Biochemist: The target is an antitoxin Xre/MbcA/ParS-like toxin-binding domain-containing protein from Vibrio ishigakensis: MQSQLDKSIQILSTWGANASQVEAILTSEFIQSELETRTKHIIAIQECLELLFSEQKRRVEFMAKKNKSALFPTKKPLEIISSGSLHDLEEVHAKVRSMVCI

The starting nanobody, numbered sequentially along its chain, is: QVQLVESGGGLVQPGGSLRLSCAASGSMNDERQMGWYRQAPGKQRELVAHILSGGIPLYADSVKGRFTISRDNAKNTVYLQMNSLKPEDTAVYYCNEAKNFSFLRYIFRGNGGQSWGQGTQVTVSS

In silico complex, binder last:
Amino acid sequence: MQSQLDKSIQILSTWGANASQVEAILTSEFIQSELETRTKHIIAIQECLELLFSEQKRRVEFMAKKNKSALFPTKKPLEIISSGSLHDLEEVHAKVRSMVCI
Amino acid sequence: QVQLVESGGGLVQPGGSLRLSCAASGSMNDERQMGWYRQAPGKQRELVAHILSGGIPLYADSVKGRFTISRDNAKNTVYLQMNSLKPEDTAVYYCNEAKNFSFLRYIFRGNGGQSWGQGTQVTVSS
């Protein structure tokens, strides 16, 4: 758990998250099972991005900058995740994973 | 136990700059996680900037773009470069080290019993 939590915070910061965004996504108020679920999604999103893009710069651009993907037409993926909603995190994960299957 | 000493605070006009230093007694490397925190009178201590393992910085939204955290392993020192200072930045600034991954969790929960030094005062006033 601690190793996955640290890795997830590193991933979020690499995508451009600030401290308040990290707290919203991985608040200390969540019980351990909730944190485990959230860290697994964050790590899996990054793993999907690594399959989609060979350069970390492109992965960051996809997550944190406006992109032309039909899957994310209005909000940047990082902005969606930063709501702190598990549903939003799961939805971004599912959308990014669907790109790997293409 | 690594001892940490904060320095570099002072009085500065709005728009000014200061560079805070955090000297560590032990060897500094990229695996050590260090952070700057601040506490204004009557407010809770908050994270300002943290350097994660691997050297990746994390910033509070209120300081992002104005403050830069950096590390000099040869000098066993972590720095906080503070530019474009505002009266709202007035606080005592503290340095602390994450001993494990859960340190950030305790900080987000308001410092869960962690010991703090005396810090270094930063005052931004015209």
């Amino acid at each position: 758990m601690q190793s996955q939590l640290d890795k997830s915070i590193q991933i979020l910061s690499t995508w451009g998250a600030n401290a308040s965004q990290v707290e919203a996504i991985l608040t200390s108020e969540f019980i351990q099972s909730e944190l485990e679920t959230r860290t697994k999604h964050i790590i899996a999103i990054q793993e999907c991005l690594e399959l989609l893009f060979s350069e970390q710069k492109r992965r960051v651009e996809f997550m944190a900058k406006k992109n032309k993907s039909a899957l994310f037409p209005t909000k940047k993926p990082l902005e969606i995740i930063s709501s702190g909603s598990l549903h939003d995190l799961e939805e971004v994960h599912a959308k990014v994973r669907s790109m790997v299957c293409i | 136990q690594v001892q940490l000493v904060e320095s570099g605070g002072g009085l500065v006009q709005p728009g000014g700059s200061l560079r805070l230093s955090c000297a560590a007694s032990g060897s500094m490397n990229d695996e050590r996680q260090m952070g700057w925190y601040r506490q204004a009178p009557g407010k809770q201590r908050e994270l300002v900037a943290h350097i994660l393992s691997g050297g990746i910085p994390l910033y509070a939204d209120s300081v992002k773009g104005r403050f830069t955290i950096s590390r000099d392993n040869a000098k066993n020192t972590v720095y906080l470069q503070m530019n474009s200072l505002k009266p709202e930045d007035t606080a005592v600034y503290y340095c602390n080290e994450a001993k494990n991954f859960s340190f950030l969790r305790y900080i987000f929960r308001g410092n869960g019993g962690q010991s703090w030094g005396q810090g270094t005062q930063v005052t931004v006033s015209s």

Structural biologist: Every structure and binding outcome here is computed, not measured.

Biochemist: Were the binder to carry L58E, F101M and F108Y, how would it fare?

Structural biologist: Likely far worse than the start, our baseline. Originally, CDR2's L58 rests against target N18 and A19, while in CDR3, F108 covers target A19, V22 and E23 and F101 grazes target Q2. This candidate has no reliable placement. Charge or a hydroxyl may suit those partly nonpolar contacts poorly.

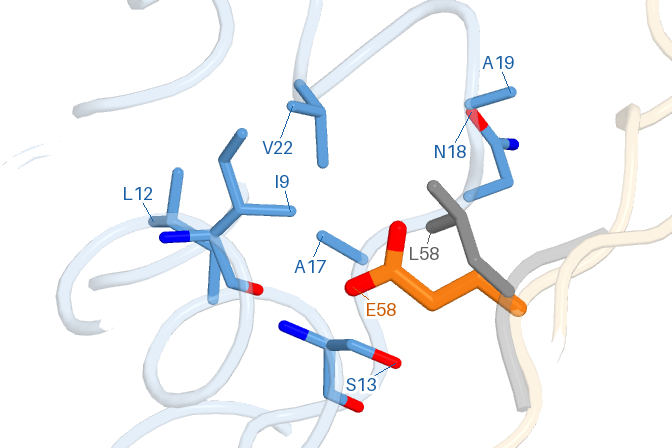
L58E overlaid on the earlier pose near target N18 and A19, with the old side chain gray, the new orange and target residues blue. Here and below, any dashes link polar atoms that lie close in one sampled model; some don't hold up in repeat predictions, and the text doesn't count them.

Biochemist: Is binding diminished with L52I and F108V?

Structural biologist: Yes, greatly, in the prediction, and the pose becomes uncertain. CDR2's L52 normally lies against I9 and Q10 on a target helix. Both replacements stay hydrophobic but branch nearer the backbone, so shape may matter.

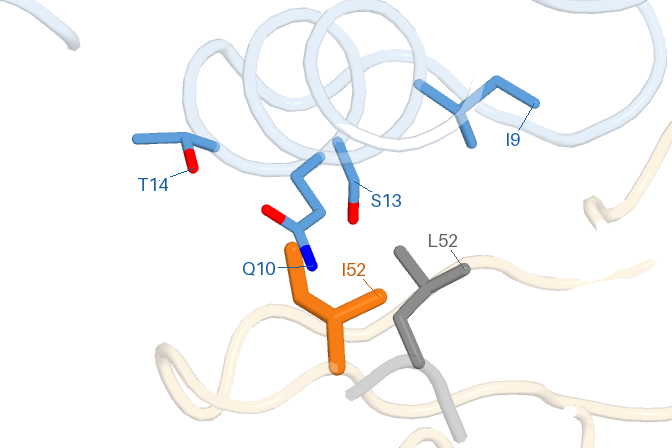
L52I beside target I9 and Q10.

Biochemist: After Y59D and S102A, does it bind more or less avidly?

Structural biologist: Less avidly, the model suggests, with no dependable pose. CDR2's Y59 hydrogen-bonds to target A19, backbone to backbone, and CDR3's S102 has no steady contact. Aspartate could make that same bond, so the contacts don't explain the loss.

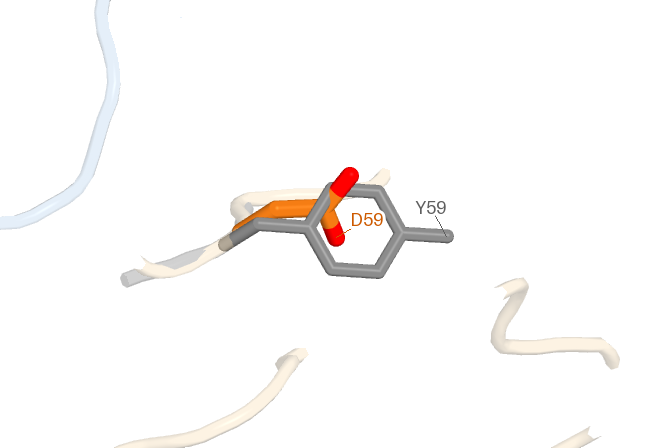
Y59D, with no target residue close enough to draw.

Biochemist: How would a candidate with L52Y and R105F fare?

Structural biologist: Likely far worse, without a settled placement. Tyrosine puts a ring and hydroxyl where leucine meets target I9 and Q10, while CDR3 loses a positive charge that only brushes target S28. Either could be responsible.

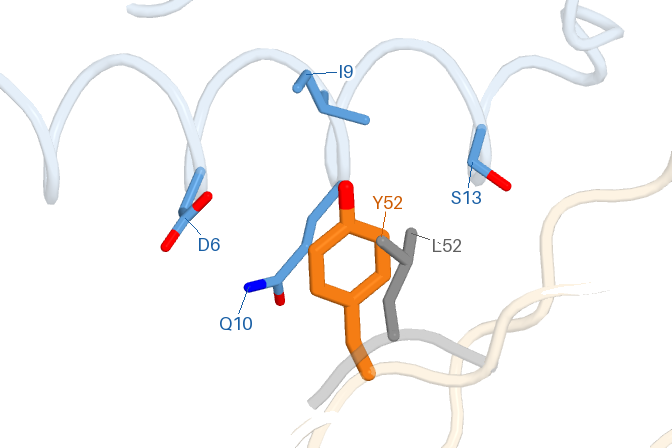
L52Y near target D6, I9 and Q10.

Biochemist: Is binding diminished when L52Y comes with I56F?

Structural biologist: Yes, predicted binding falls sharply, again with no trustworthy pose. CDR2's I56 normally sits against target Q10 and S13. Two new rings might crowd that helix, though tyrosine is never tried alone.

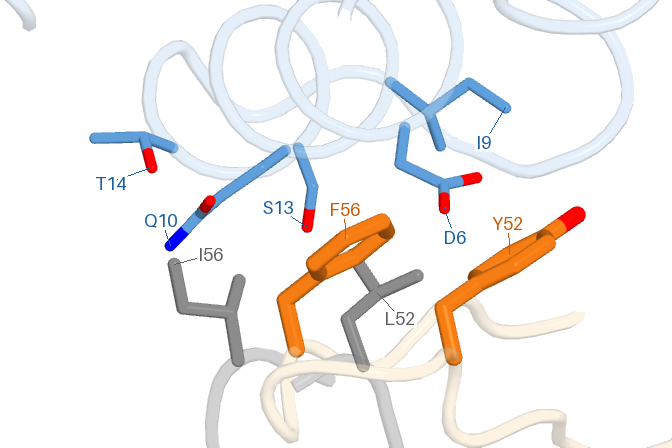
L52Y and I56F near target I9, Q10 and S13.

Biochemist: After Q33F, S53H and F101T, is binding more or less avid?

Structural biologist: Much less avid, as modelled, and the placement is unclear. In the baseline, CDR1's Q33 hydrogen-bonds to target D6, and CDR2's S53 to D6 and Q10. Phenylalanine cannot replace that bond, and histidine may be too bulky. Position 101 also loses its ring.

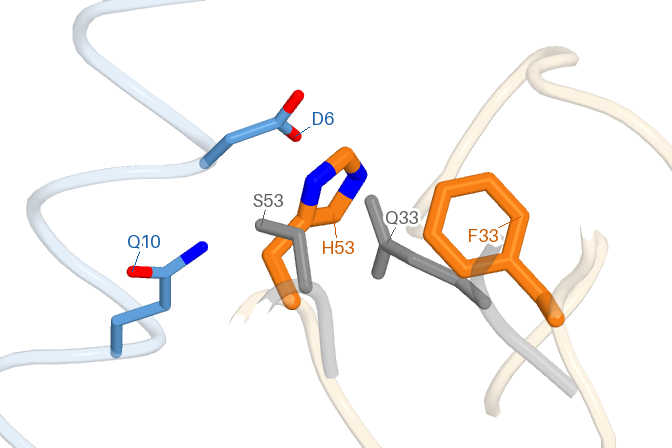
S53H and Q33F near target D6 and Q10.

Biochemist: Were it to carry L52F and F101I, how would it compare?

Structural biologist: Likely better, so both mutations enter the baseline. F52 keeps leucine's contacts with target I9 and Q10 and also reaches D6, while I101 settles against target Q2, which phenylalanine only grazed. Fuller packing plausibly outweighs the lost hydrogen bond from binder S53 to Q10. The contrast with tyrosine hints at an unwelcome hydroxyl, but the accompanying mutations differ.

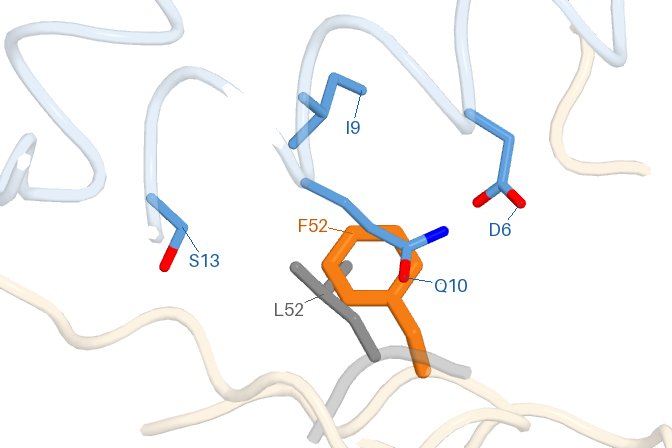
L52F beside target D6, I9 and Q10.

Biochemist: Is binding diminished with I56L, L58S and F108H?

Structural biologist: Yes, severely, by prediction, with no convincing pose. Position 56 changes shape beside target Q10, and the hydrophobic residues flanking target A19 both turn polar, probably weakening that patch.

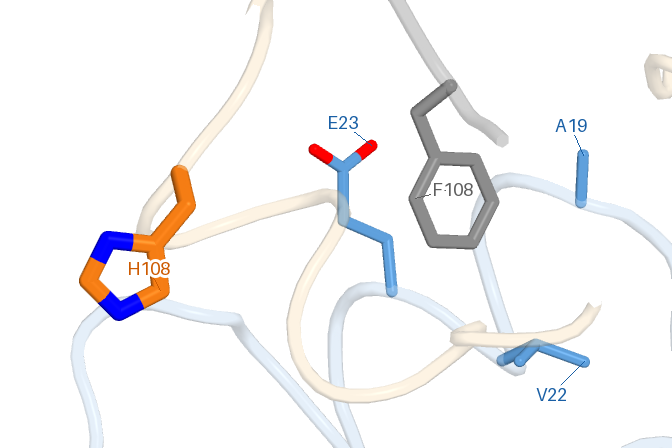
F108H overlaid on the earlier pose near target A19, V22 and E23.

Biochemist: After L58Y and S102Q, does it bind more or less avidly?

Structural biologist: Much less avidly, it is predicted, and it cannot be placed reliably. Both side chains grow: L58 had fitted against target N18 and A19, and S102 had skimmed target L5. Crowding is possible at either.

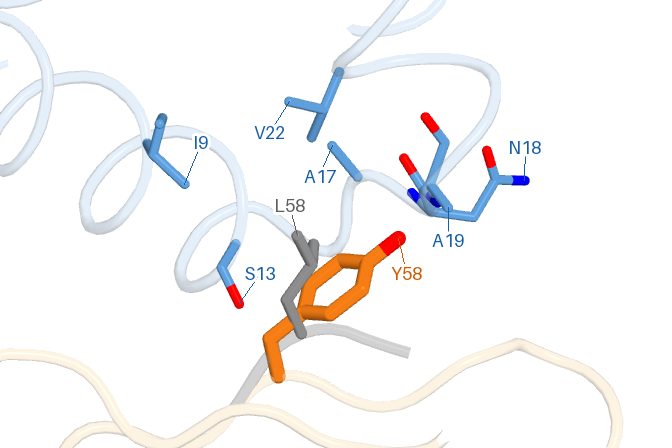
L58Y near target N18 and A19.

Biochemist: How would F108Y with R109T fare against the baseline?

Structural biologist: Likely worse. Y108 still touches target E23 but lets go of A19 and V22. CDR3's R109 forms a salt bridge with E23 in the baseline, whereas neutral threonine makes no lasting contact. Either loss could matter.

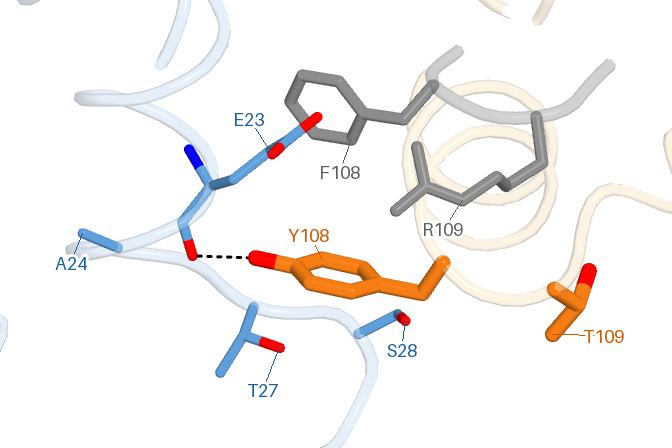
F108Y and R109T near target E23, with the old binder overlaid on the new pose.

Biochemist: Is binding diminished with I56V, P57F and I101T?

Structural biologist: Yes, the computed drop is large. V56 still meets target Q10, and CDR2's position 57 keeps its backbone hydrogen bond to target S13, but T101 loses hold of target Q2. That lost packing, or losing proline's rigidity, may be the cost.

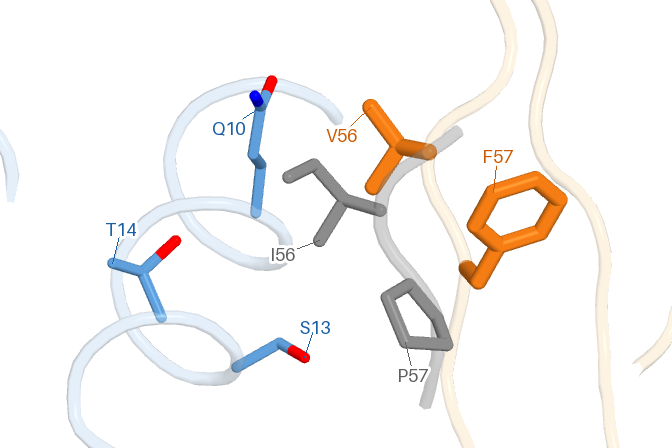
I56V and P57F near target Q10 and S13.

Biochemist: After I56E and P57K, is binding more or less avid?

Structural biologist: Far less avid, the prediction says, with an unresolved pose. Charged, flexible side chains replace the isoleucine against target Q10 and the proline that may steady the backbone bond to S13.

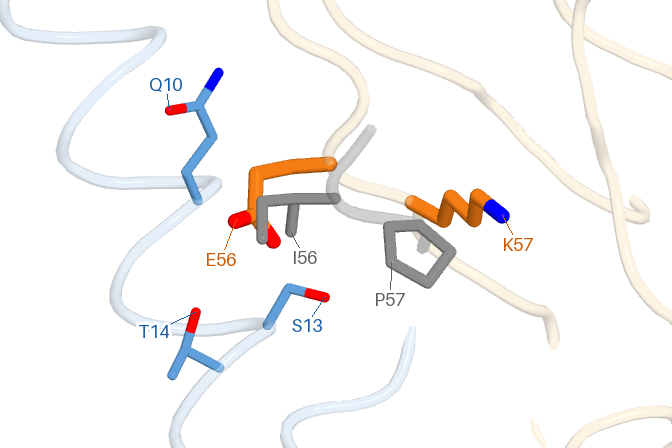
I56E and P57K near target Q10 and S13.

Biochemist: Were it to carry S102G and F108M, how would it fare?

Structural biologist: Likely better, and both join the baseline. G102 lightly touches target Q2 as well as L5. M108 keeps target A19, while binder L104 leaves target I9 and S28 to take over V22 and E23 from the former phenylalanine. The more flexible pair may let CDR3 reseat itself.

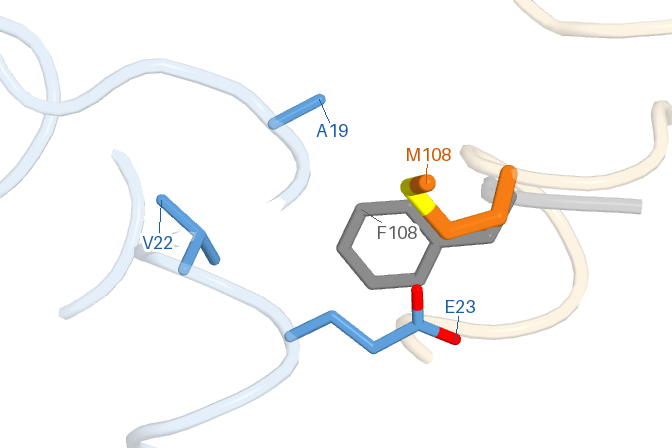
F108M near target A19, V22 and E23.

Biochemist: Is binding diminished with Y59I and I107F?

Structural biologist: Yes, heavily, as computed, leaving no credible pose. CDR3's I107 just reaches target I9, where a ring may not fit. Replacing Y59 could also disturb the backbone pairing with target A19, though that is speculation.

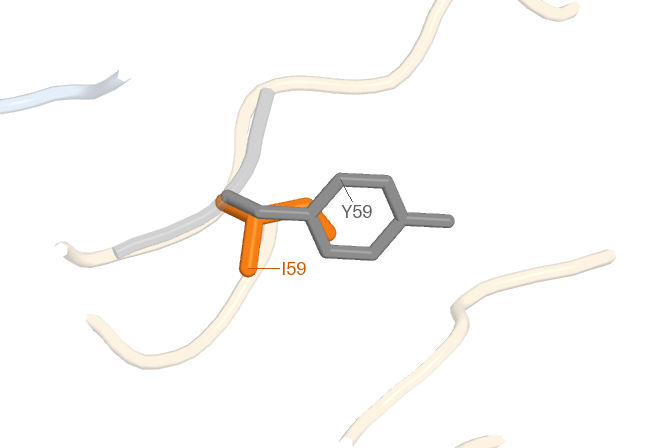
Y59I, with no target residue near enough to draw.

Biochemist: After I56Q and G102Y, does it bind more or less avidly?

Structural biologist: Much less avidly, in the model. Q56 trades target Q10 for contact with S13 and T14, hydrogen-bonding to S13, and binder R109 gains salt bridges with target E23 and E29. But Y102 makes no steady contact, and binder L104 leaves target V22 and E23. The new polar bonds apparently don't compensate.

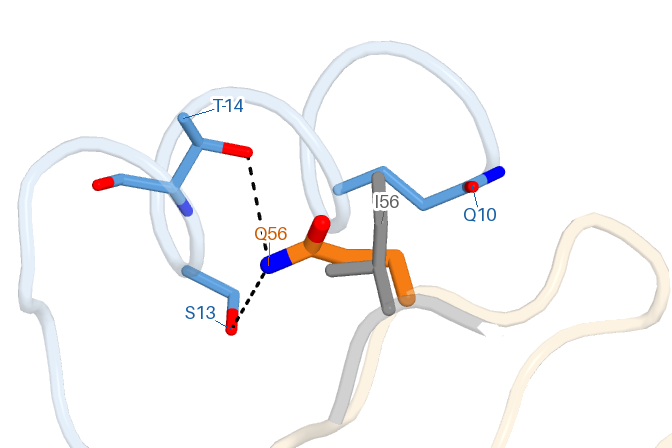
I56Q near target Q10, S13 and T14.

Biochemist: How would I56V, F103S and G112A fare together?

Structural biologist: Likely better, and all three enter the baseline. V56 retains target Q10. In CDR3, F103 only brushed target Q2 and L5, whereas S103 rests against target S28, and position 112 still has no steady contact. Binder N100 now lies against Q2, hydrogen-bonding to its backbone and to target D6. Removing the ring may allow this, but no mutation is isolated, and V56 also appeared in a losing candidate.

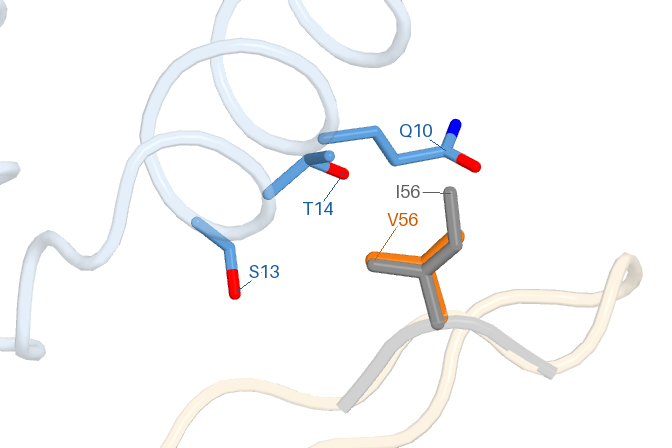
I56V beside target Q10 and S13.

Biochemist: Is binding diminished with F52L, Y106G and M108F?

Structural biologist: Yes, predicted binding is far weaker. L52 no longer reaches target D6, glycine removes the hydrogen bond from CDR3's Y106 to D6, and binder N100 releases both D6 and Q2. F108 picks up target V22, binder S53 gains a backbone bond to Q10, and binder L104 reaches L5 and S28, but these seemingly cannot offset the losses around D6.

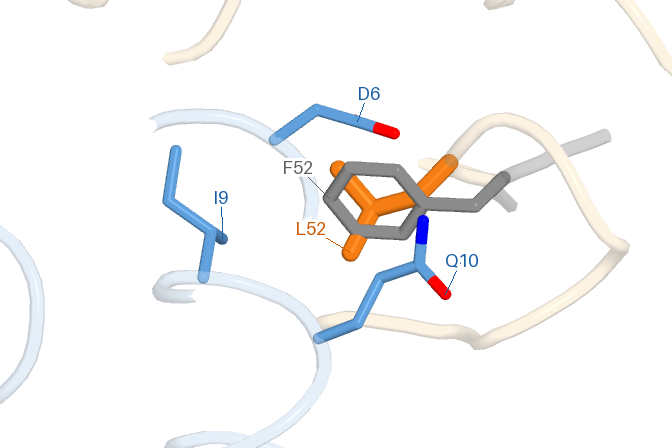
F52L near target D6, I9 and Q10.

Biochemist: Which design comes out best overall?

Structural biologist: The one carrying L52F, I56V, F101I, S102G, F103S, F108M and G112A. It is predicted to bind far better than the start, with a confidently modelled interface: QVQLVESGGGLVQPGGSLRLSCAASGSMNDERQMGWYRQAPGKQRELVAHIFSGGVPLYADSVKGRFTISRDNAKNTVYLQMNSLKPEDTAVYYCNEAKNIGSLRYIMRGNAGQSWGQGTQVTVSS

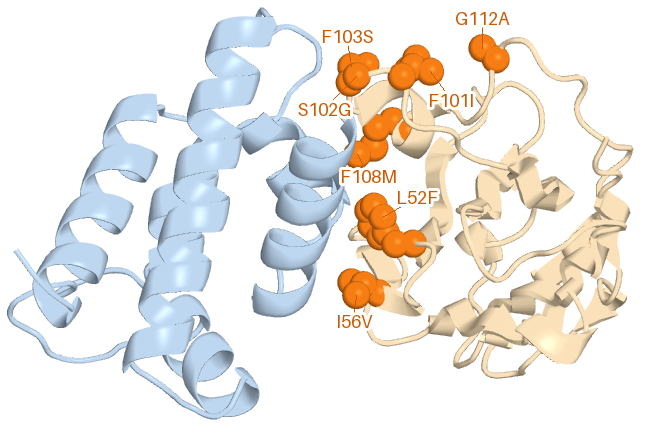
The final complex, target pale blue and binder pale orange, with side chains that differ from the start as orange spheres.

Biochemist: What does this target want from a binder?

Structural biologist: The predictions favor hydrogen-bonding side chains around target D6, supplied by binder Q33, N100 and Y106, with phenylalanine at 52 covering D6, I9 and Q10. They favor aliphatic residues nearby: valine or isoleucine at 56 against target Q10, leucine at 58 and methionine at 108 around A19, L104 across I9, V22, E23 and L26, and I107 against I9. Small residues seem to suit 102 and 103.

They also favor keeping binder P57 and Y59, whose backbones bond to target S13 and A19, and framework D61 and K64, which hydrogen-bond to target N18 and S20 and to the G16 backbone, respectively. Since mutations always come in groups, the cautions are tentative: avoid tyrosine at 52, charge at 56 to 59, polar replacements at 58 or 108, bulk at 102, and stripping the hydrogen bonds to target D6.